# Nanobody variants against a Vibrio HMA domain-containing protein

A glycine lies within a helix at the binding site of this HMA domain-containing protein from Vibrio. Having no side chain, it leaves room for a binder to rest close to the helix backbone, amid hydrophobic and acidic neighbours.

Target sequence: MNLCSCTIVLKNNHTMTFDNVEQTLGIIDEHGVNNIDNITIATSDGKNTLSYNNLSIEESIESLMSL

Starting nanobody (VHH): QVQLQESGGGLVQPGGSLRLSCAASGFTVSDTFTYWVRQAPEKGLEWVSTIGSKEGPTYYKDSVKGRFTVSRDNAKNTLYLQMNSLKPEDAAQYYCAKLGFYYDSSGNLIEGKEYRGQGTQVTVSS

Structure prediction before any mutation:
Amino acid sequence: MNLCSCTIVLKNNHTMTFDNVEQTLGIIDEHGVNNIDNITIATSDGKNTLSYNNLSIEESIESLMSL
Amino acid sequence: QVQLQESGGGLVQPGGSLRLSCAASGFTVSDTFTYWVRQAPEKGLEWVSTIGSKEGPTYYKDSVKGRFTVSRDNAKNTLYLQMNSLKPEDAAQYYCAKLGFYYDSSGNLIEGKEYRGQGTQVTVSS
Repeated sequence: MNLCSCTIVLKNNHTMTFDNVEQTLGIIDEHGVNNIDNITIATSDGKNTLSYNNLSIEESIESLMSL
Repeated sequence: QVQLQESGGGLVQPGGSLRLSCAASGFTVSDTFTYWVRQAPEKGLEWVSTIGSKEGPTYYKDSVKGRFTVSRDNAKNTLYLQMNSLKPEDAAQYYCAKLGFYYDSSGNLIEGKEYRGQGTQVTVSS
């Protein structure tokens, strides 16, 4: 499984999208639960794309750390 | 030079407790995302717990939530993992780790990599 994208929506409605696990984890750390509204992660195994919407921060960290 | 050294592993009975330590040098533990992962025989690395930079929010894998507590002592530059109510499935080599993030003034990642110690063994006999 590889990361296709991670979209982070902040509580001020600013939206950021990344395709890098380390950068995404860094942004989650910087903004935290107080500033993040929701997270969507899309992954691919080369054939199928799976999208995980409205993840909690814990779910997002677990997903990113499992890639 | 970044270094992480885990200690505190051992043999415990089910239901027992252990406290793991991770002595860090070459960086300040409160400045970065740090975490615990584990690896059981014939299995991949499994994320266990994370403590965030600065104010240190904590995050846990669902199966350890309520039993494990991650913390740090900034004066000692050391991370801890308090493991209570240990189960046989918790037996693994435990590692502490950090991500190194280097950003330019526009927020672009210049360099990122994972730093990990040698690990400490936790064995839970049944």

All structures and outcomes here are computed predictions, untested at the bench. Residues are numbered sequentially along each chain, not by an antibody scheme.

At the start, the binder's CDR3 covers that glycine, G26, with F101, while L99 and L109 lie against target L25 and Q23. Binder F33, Y35, W47 and Y59 share a hydrophobic surface that includes target I57, I61 and M65. Binder S53 hydrogen-bonds to target D29, and binder K61 and K65 form salt bridges with target E62 and E58. Each round edits the best design so far, called the reference, and is judged against it.

## Round 1: Y to K at position 59, L to I at position 109

Lysine and isoleucine together bring a large predicted loss. In the reference, binder Y59 lies across target I57, E58 and I61, and binder L109 meets target Q23. The variant has no reliable pose. Losing the aromatic ring is a plausible cause, but the two edits cannot be separated.

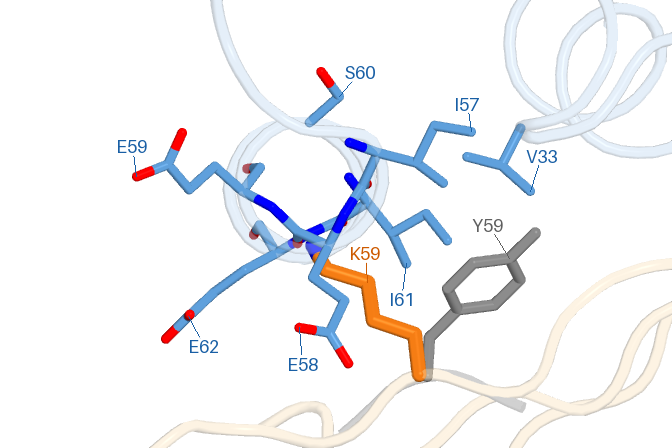
Y to K at position 59, overlaid on the reference pose near target I57, E58 and I61, with the old side chain gray, the new one orange and target residues blue. These views use one predicted model apiece and draw its polar contacts as dashes; the discussion ignores those that don't recur across predictions.

## Round 2: E to G at position 111

Glycine here yields a large predicted gain and is carried forward. Binder E111 has no stable contact, whereas G111 grazes target N20 and Q23. Nearby, binder L109 adds a backbone hydrogen bond to target Q23 and packing against G26. Removing a charged side chain and freeing the backbone probably lets CDR3 settle closer to this acidic helix.

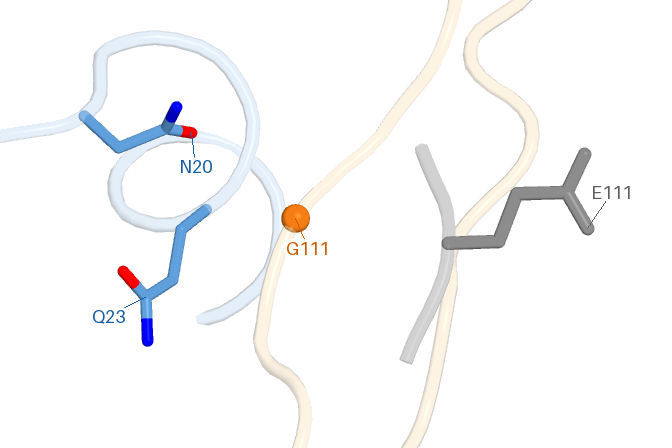
E to G at position 111 beside target N20 and Q23, with the old binder overlaid on the new pose.

## Round 3: I to Y at position 110, G to H at position 111

These two aromatic substitutions give a large predicted loss. The light contacts of binder I110 and G111 around target Q23 disappear, and binder L109 loses its hydrogen bond to target Q23 and its packing against Q23 and G26. Added bulk at either position may lift the loop away.

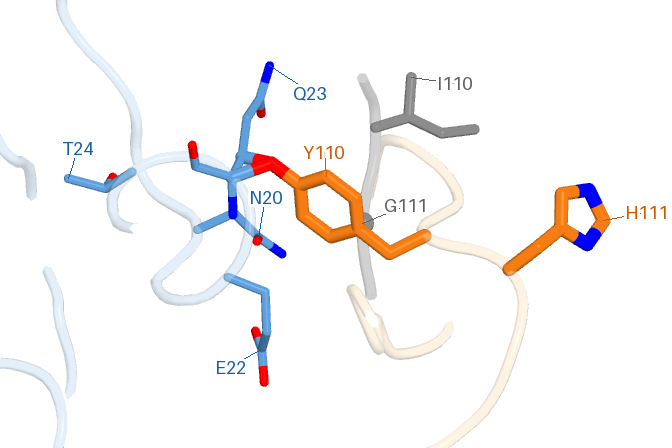
I to Y at position 110 and G to H at position 111 near target N20, E22 and Q23, with the old binder overlaid on the new pose.

## Round 4: S to H at position 53

Histidine in this CDR2 position is a predicted loss. It keeps both of serine's hydrogen bonds to target D29 and adds packing there, while binder F33 loses target I61. The ring may disturb the neighbouring fit, though the contacts at D29 do not explain the decline.

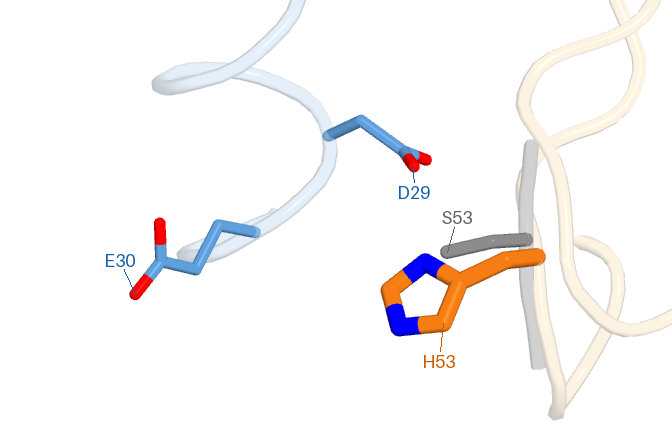
S to H at position 53 beside target D29 and E30.

## Round 5: Y to D at position 59

A large predicted loss follows the change to aspartate, and the binder can no longer be placed with confidence. Binder Y59 spans target I57, E58 and I61. A short carboxylate would likely leave the isoleucines uncovered and repel the glutamate.

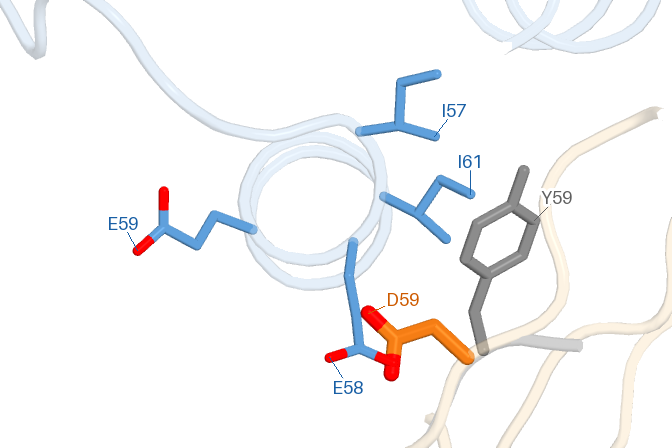
Y to D at position 59, overlaid on the reference pose near target I57, E58 and I61.

## Round 6: G to M at position 52

Methionine leaves the prediction essentially unchanged and is not kept. Binder G52 only brushes target D29, while M52 rests against target I28 and D29, and binder F33 picks up target L25. The extra packing may be offset by the cost of restraining a flexible side chain.

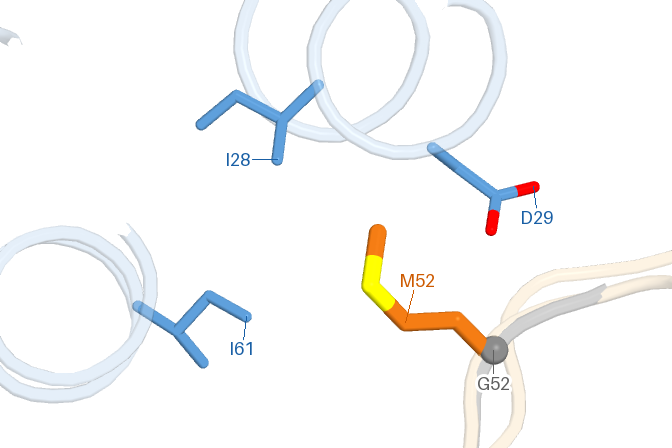
G to M at position 52 with target I28, D29 and I61.

## Round 7: Y to W at position 35

Enlarging this CDR1 ring to tryptophan produces a large predicted loss. Both rings contact target M65. Binder F33 and L99 gain packing against target L25 and E22, respectively, while binder L109 leaves target G26. These mixed changes offer no clear explanation.

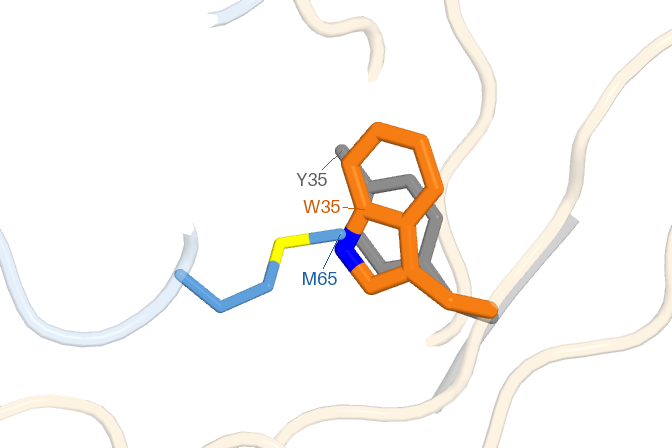
Y to W at position 35 beside target M65.

## Round 8: I to L at position 110, G to D at position 112

With leucine and aspartate in CDR3, the predicted loss is large. Faint contacts from these positions to target Q23 and E22 vanish, and the pose shifts. Binder F33 and L99 gain packing, but F101 leaves target G26 and binder L109 loses its hold on target Q23. Aspartate may be repelled by target E22 or restrict the loop, although leucine could also contribute.

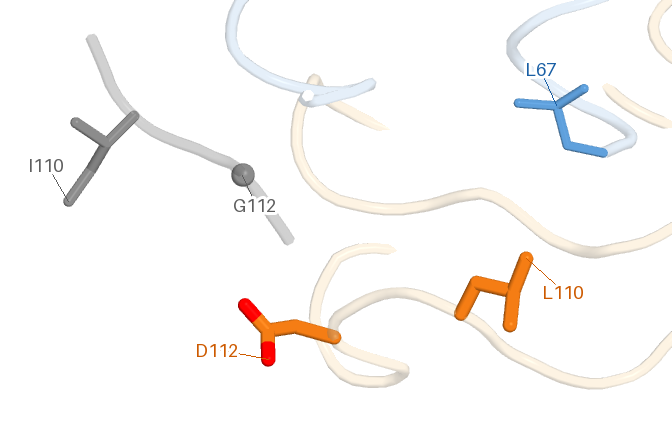
I to L at position 110 and G to D at position 112, with target L67 drawn and the old binder overlaid on the new pose.

## Round 9: S to N at position 53

Asparagine causes a large predicted loss. Binder S53 bonds to target D29 through both backbone and hydroxyl, whereas the variant has no dependable pose to inspect. Asparagine can also donate hydrogen bonds, so serine's size and geometry probably matter beyond its polarity.

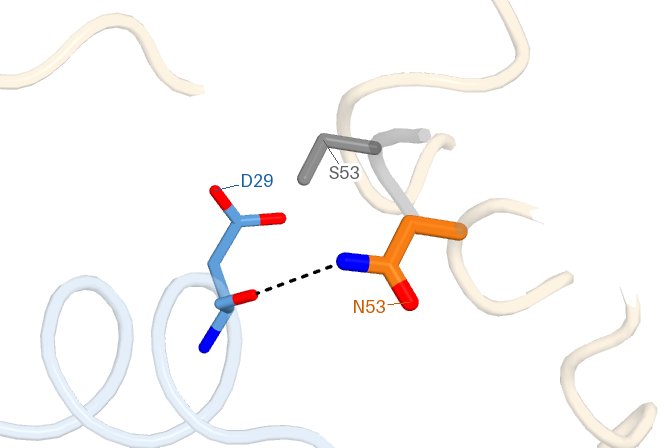
S to N at position 53 beside target D29.

## Round 10: F to D at position 101

Trading phenylalanine for aspartate results in a large predicted loss. Binder F101 covers target G26, but D101 finds no lasting partner. Binder L109 also leaves that glycine, although L99 gains target E22. A flat, nonpolar ring presumably suits the exposed helix better than a carboxylate does.

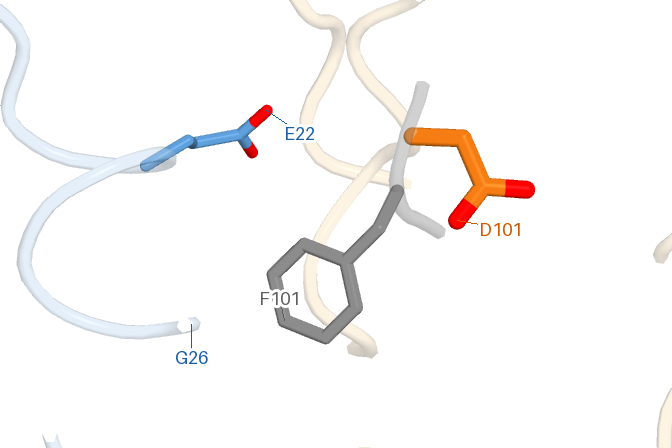
F to D at position 101 with target E22 and G26.

## Round 11: E to N at position 55, G to Y at position 112

Asparagine paired with tyrosine is a large predicted loss, with no trustworthy pose. In the reference, binder E55 makes no consistent contact and G112 just reaches target E22. Crowding by tyrosine is plausible, but this round alone cannot assign the cause.

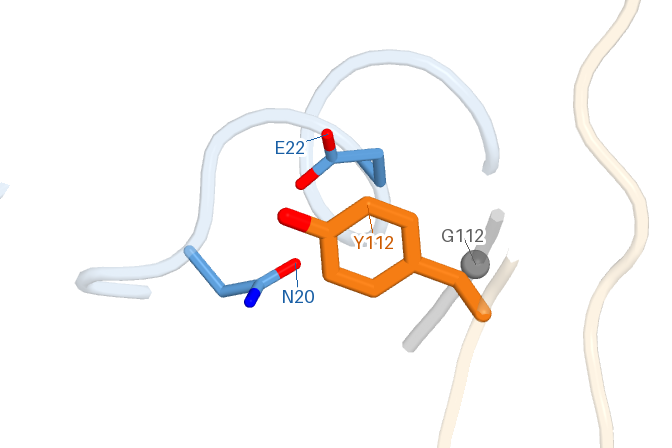
G to Y at position 112, overlaid on the reference pose near target N20 and E22.

## Round 12: S to K at position 53, L to N at position 109

The lysine and asparagine variant shows a large predicted loss. Binder K53 keeps the backbone bond to target D29 but exchanges the side-chain bond for packing. Binder N109 retains its contacts with target Q23 and adds a bond to that residue's backbone, yet no longer covers target G26. The new polar contact apparently fails to make up for what the pair removes.

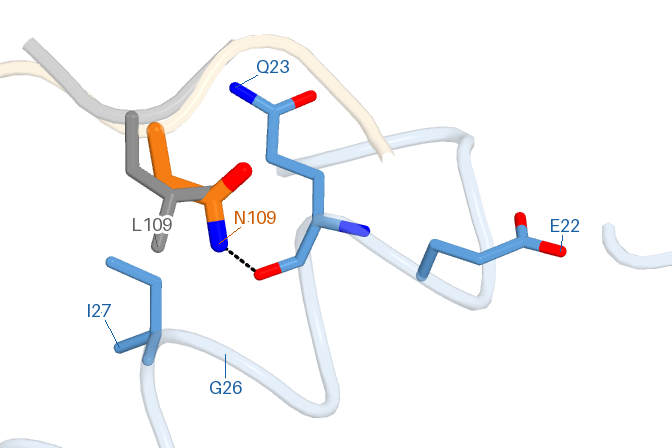
L to N at position 109 with target E22, Q23, G26 and I27.

## Round 13: S to H at position 53, I to S at position 110

Combining histidine with serine leads to a large predicted loss. As in round 4, binder H53 holds target D29 while binder F33 loses target I61. Binder S110 gives up isoleucine's faint contact with target Q23, though binder Y103 gains a hydrogen bond to target E30 and binder L109 reaches target I27. The loss exceeds that of histidine alone, suggesting that I110 helps support the binder's loop.

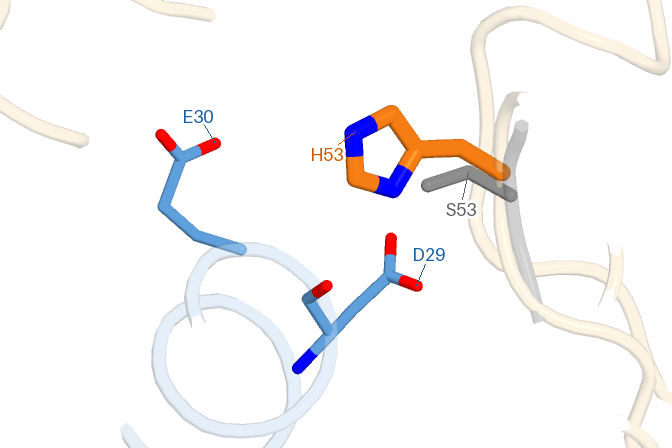
S to H at position 53 with target D29 and E30.

## Round 14: E to R at position 114

Reversing this charge earns a predicted gain, and the variant becomes the reference. Binder E114 has no regular partner, whereas R114 lies against target E22 and forms a salt bridge with it. Binder F33 also gains target M65. The edit likely turns repulsion near the target's glutamate into attraction.

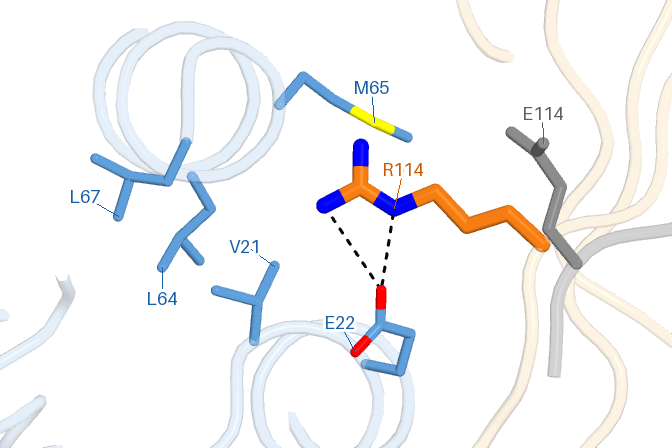
E to R at position 114 with target V21, E22, L64 and M65.

## Round 15: L to Q at position 99

Glutamine incurs a large predicted loss. Binder L99 sits against target L25, while Q99 only skims target E22 and L25. Binder R114 also loses its salt bridge and packing with target E22. The leucine pairing seems to provide a hydrophobic anchor that helps position the arginine.

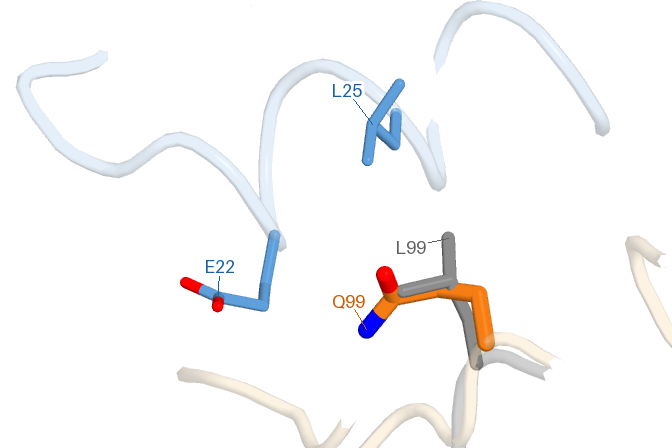
L to Q at position 99 beside target E22 and L25.

## Round 16: F to L at position 33, Y to T at position 35

Removing both of these CDR1 rings amounts to a large predicted loss. Binder F33 reaches target D29, I61 and M65, but leucine reaches only D29. Binder T35 still meets target M65, and binder T50 gains target I61. The smaller side chains probably cover the hydrophobic patch less fully, though each edit's share is unknown.

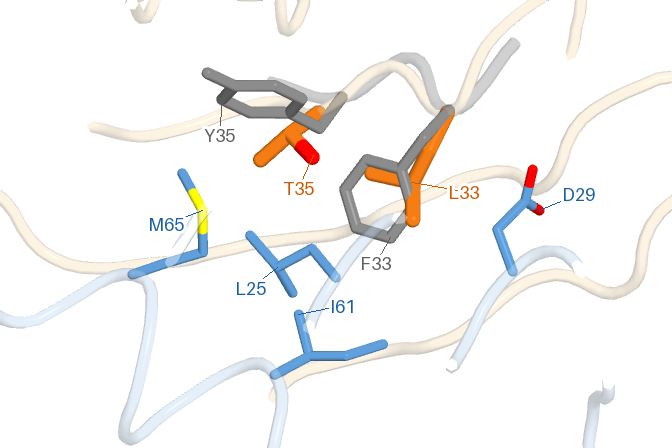
F to L at position 33 and Y to T at position 35 with target L25, D29, I61 and M65.

## Round 17: G to Y at position 112

Tyrosine on its own gives a large predicted loss. Binder G112 sits at the edge of contact with target N20 and E22, and the variant's placement is uncertain. Together with rounds 8 and 11, this suggests that the loop needs glycine's small size or backbone freedom here.

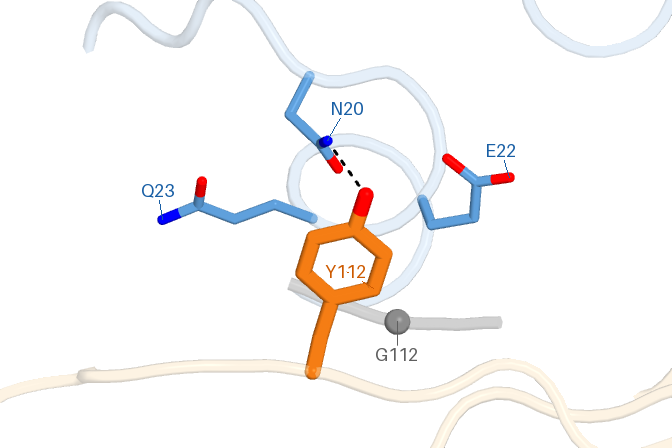
G to Y at position 112 with target N20, E22 and Q23.

## Round 18: T to S at position 32, R to H at position 114

Serine and histidine deliver a predicted gain, and both enter the reference. Binder S32 drops threonine's marginal contact with target D29. Binder H114 stays against target E22, with a hydrogen bond replacing the salt bridge. Binder F101 gains target L25, while binder F33 loses target I61 and M65. A compact partner for target E22 may seat CDR3 better, but neither edit can be credited alone.

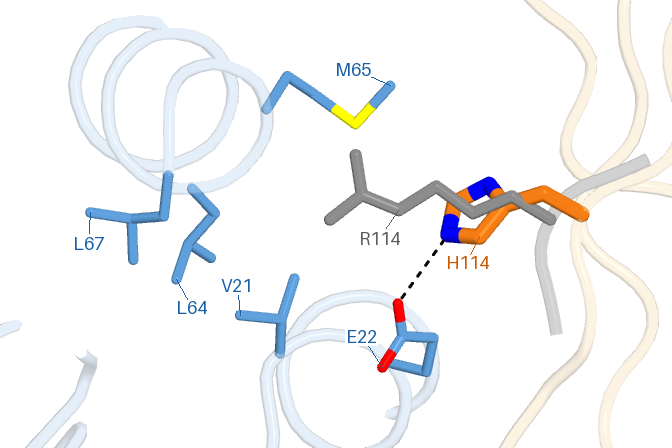
R to H at position 114 with target V21, E22, L64 and M65.

## Round 19: G to E at position 111

Restoring glutamate registers a predicted loss. Binder G111 lightly touches target N20, E22 and Q23, and glutamate holds none of them. Binder L109 loses its hydrogen bond to target Q23 and its packing against G26, mirroring round 2. Binder F101 also leaves target L25, although binder F33 regains target I61. The reversal supports the idea that glycine lets its neighbours approach the helix.

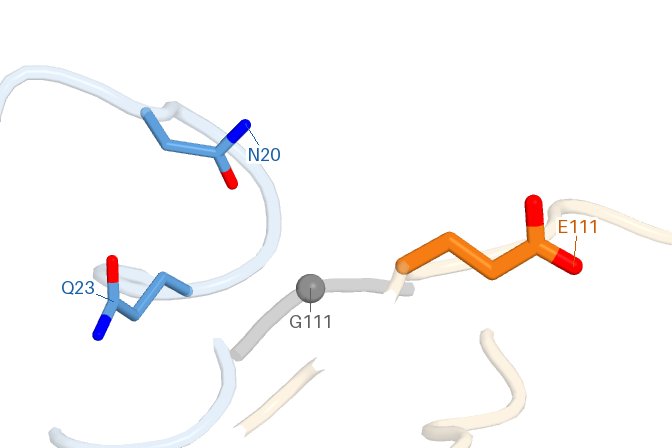
G to E at position 111 beside target N20 and Q23.

## The best design and what the target favors

The round 18 design is the best overall, a large predicted gain over the start with a confidently modelled interface. Its net edits are T to S at position 32, E to G at position 111 and E to H at position 114.

Final sequence: QVQLQESGGGLVQPGGSLRLSCAASGFTVSDSFTYWVRQAPEKGLEWVSTIGSKEGPTYYKDSVKGRFTVSRDNAKNTLYLQMNSLKPEDAAQYYCAKLGFYYDSSGNLIGGKHYRGQGTQVTVSS

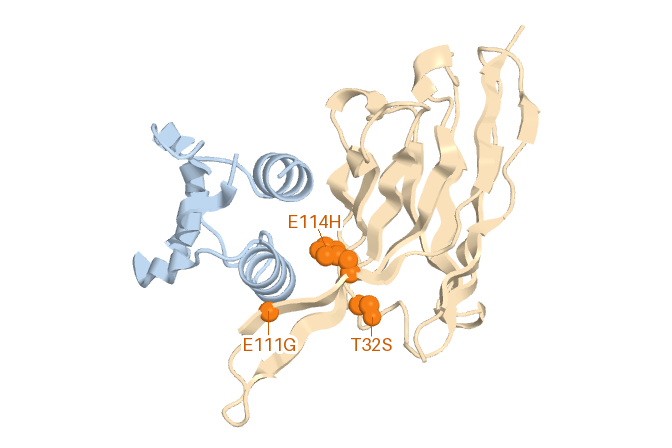
The whole final complex, with the target pale blue, the binder pale orange and side chains that differ from the start as orange spheres.

The predictions favor nonpolar cover for the target helix around L25, G26 and I27, supplied by binder L99, F101 and L109. They also favor glycines at binder positions 111 and 112, apparently to let that loop lie close, with isoleucine retained at 110.

Over target I57, I61 and M65, the favored design keeps aromatic residues at binder positions 35, 47 and 59, with F33 nearby against target D29. Target acids are met by polar partners: a small serine at binder position 53 for D29, and arginine or histidine at 114 for E22, the histidine tested only alongside binder S32. Binder W47, K61, K65 and the backbone of Y60 engage the target around E58 and E62, but no round tests their importance.

The predictions argue against acidic side chains at binder positions 59, 101, 111 and 114, glutamine at 99, tryptophan at 35, and added bulk at 53, 111 or 112. On this target they favor a close fit and compatible charge over simply making more contacts.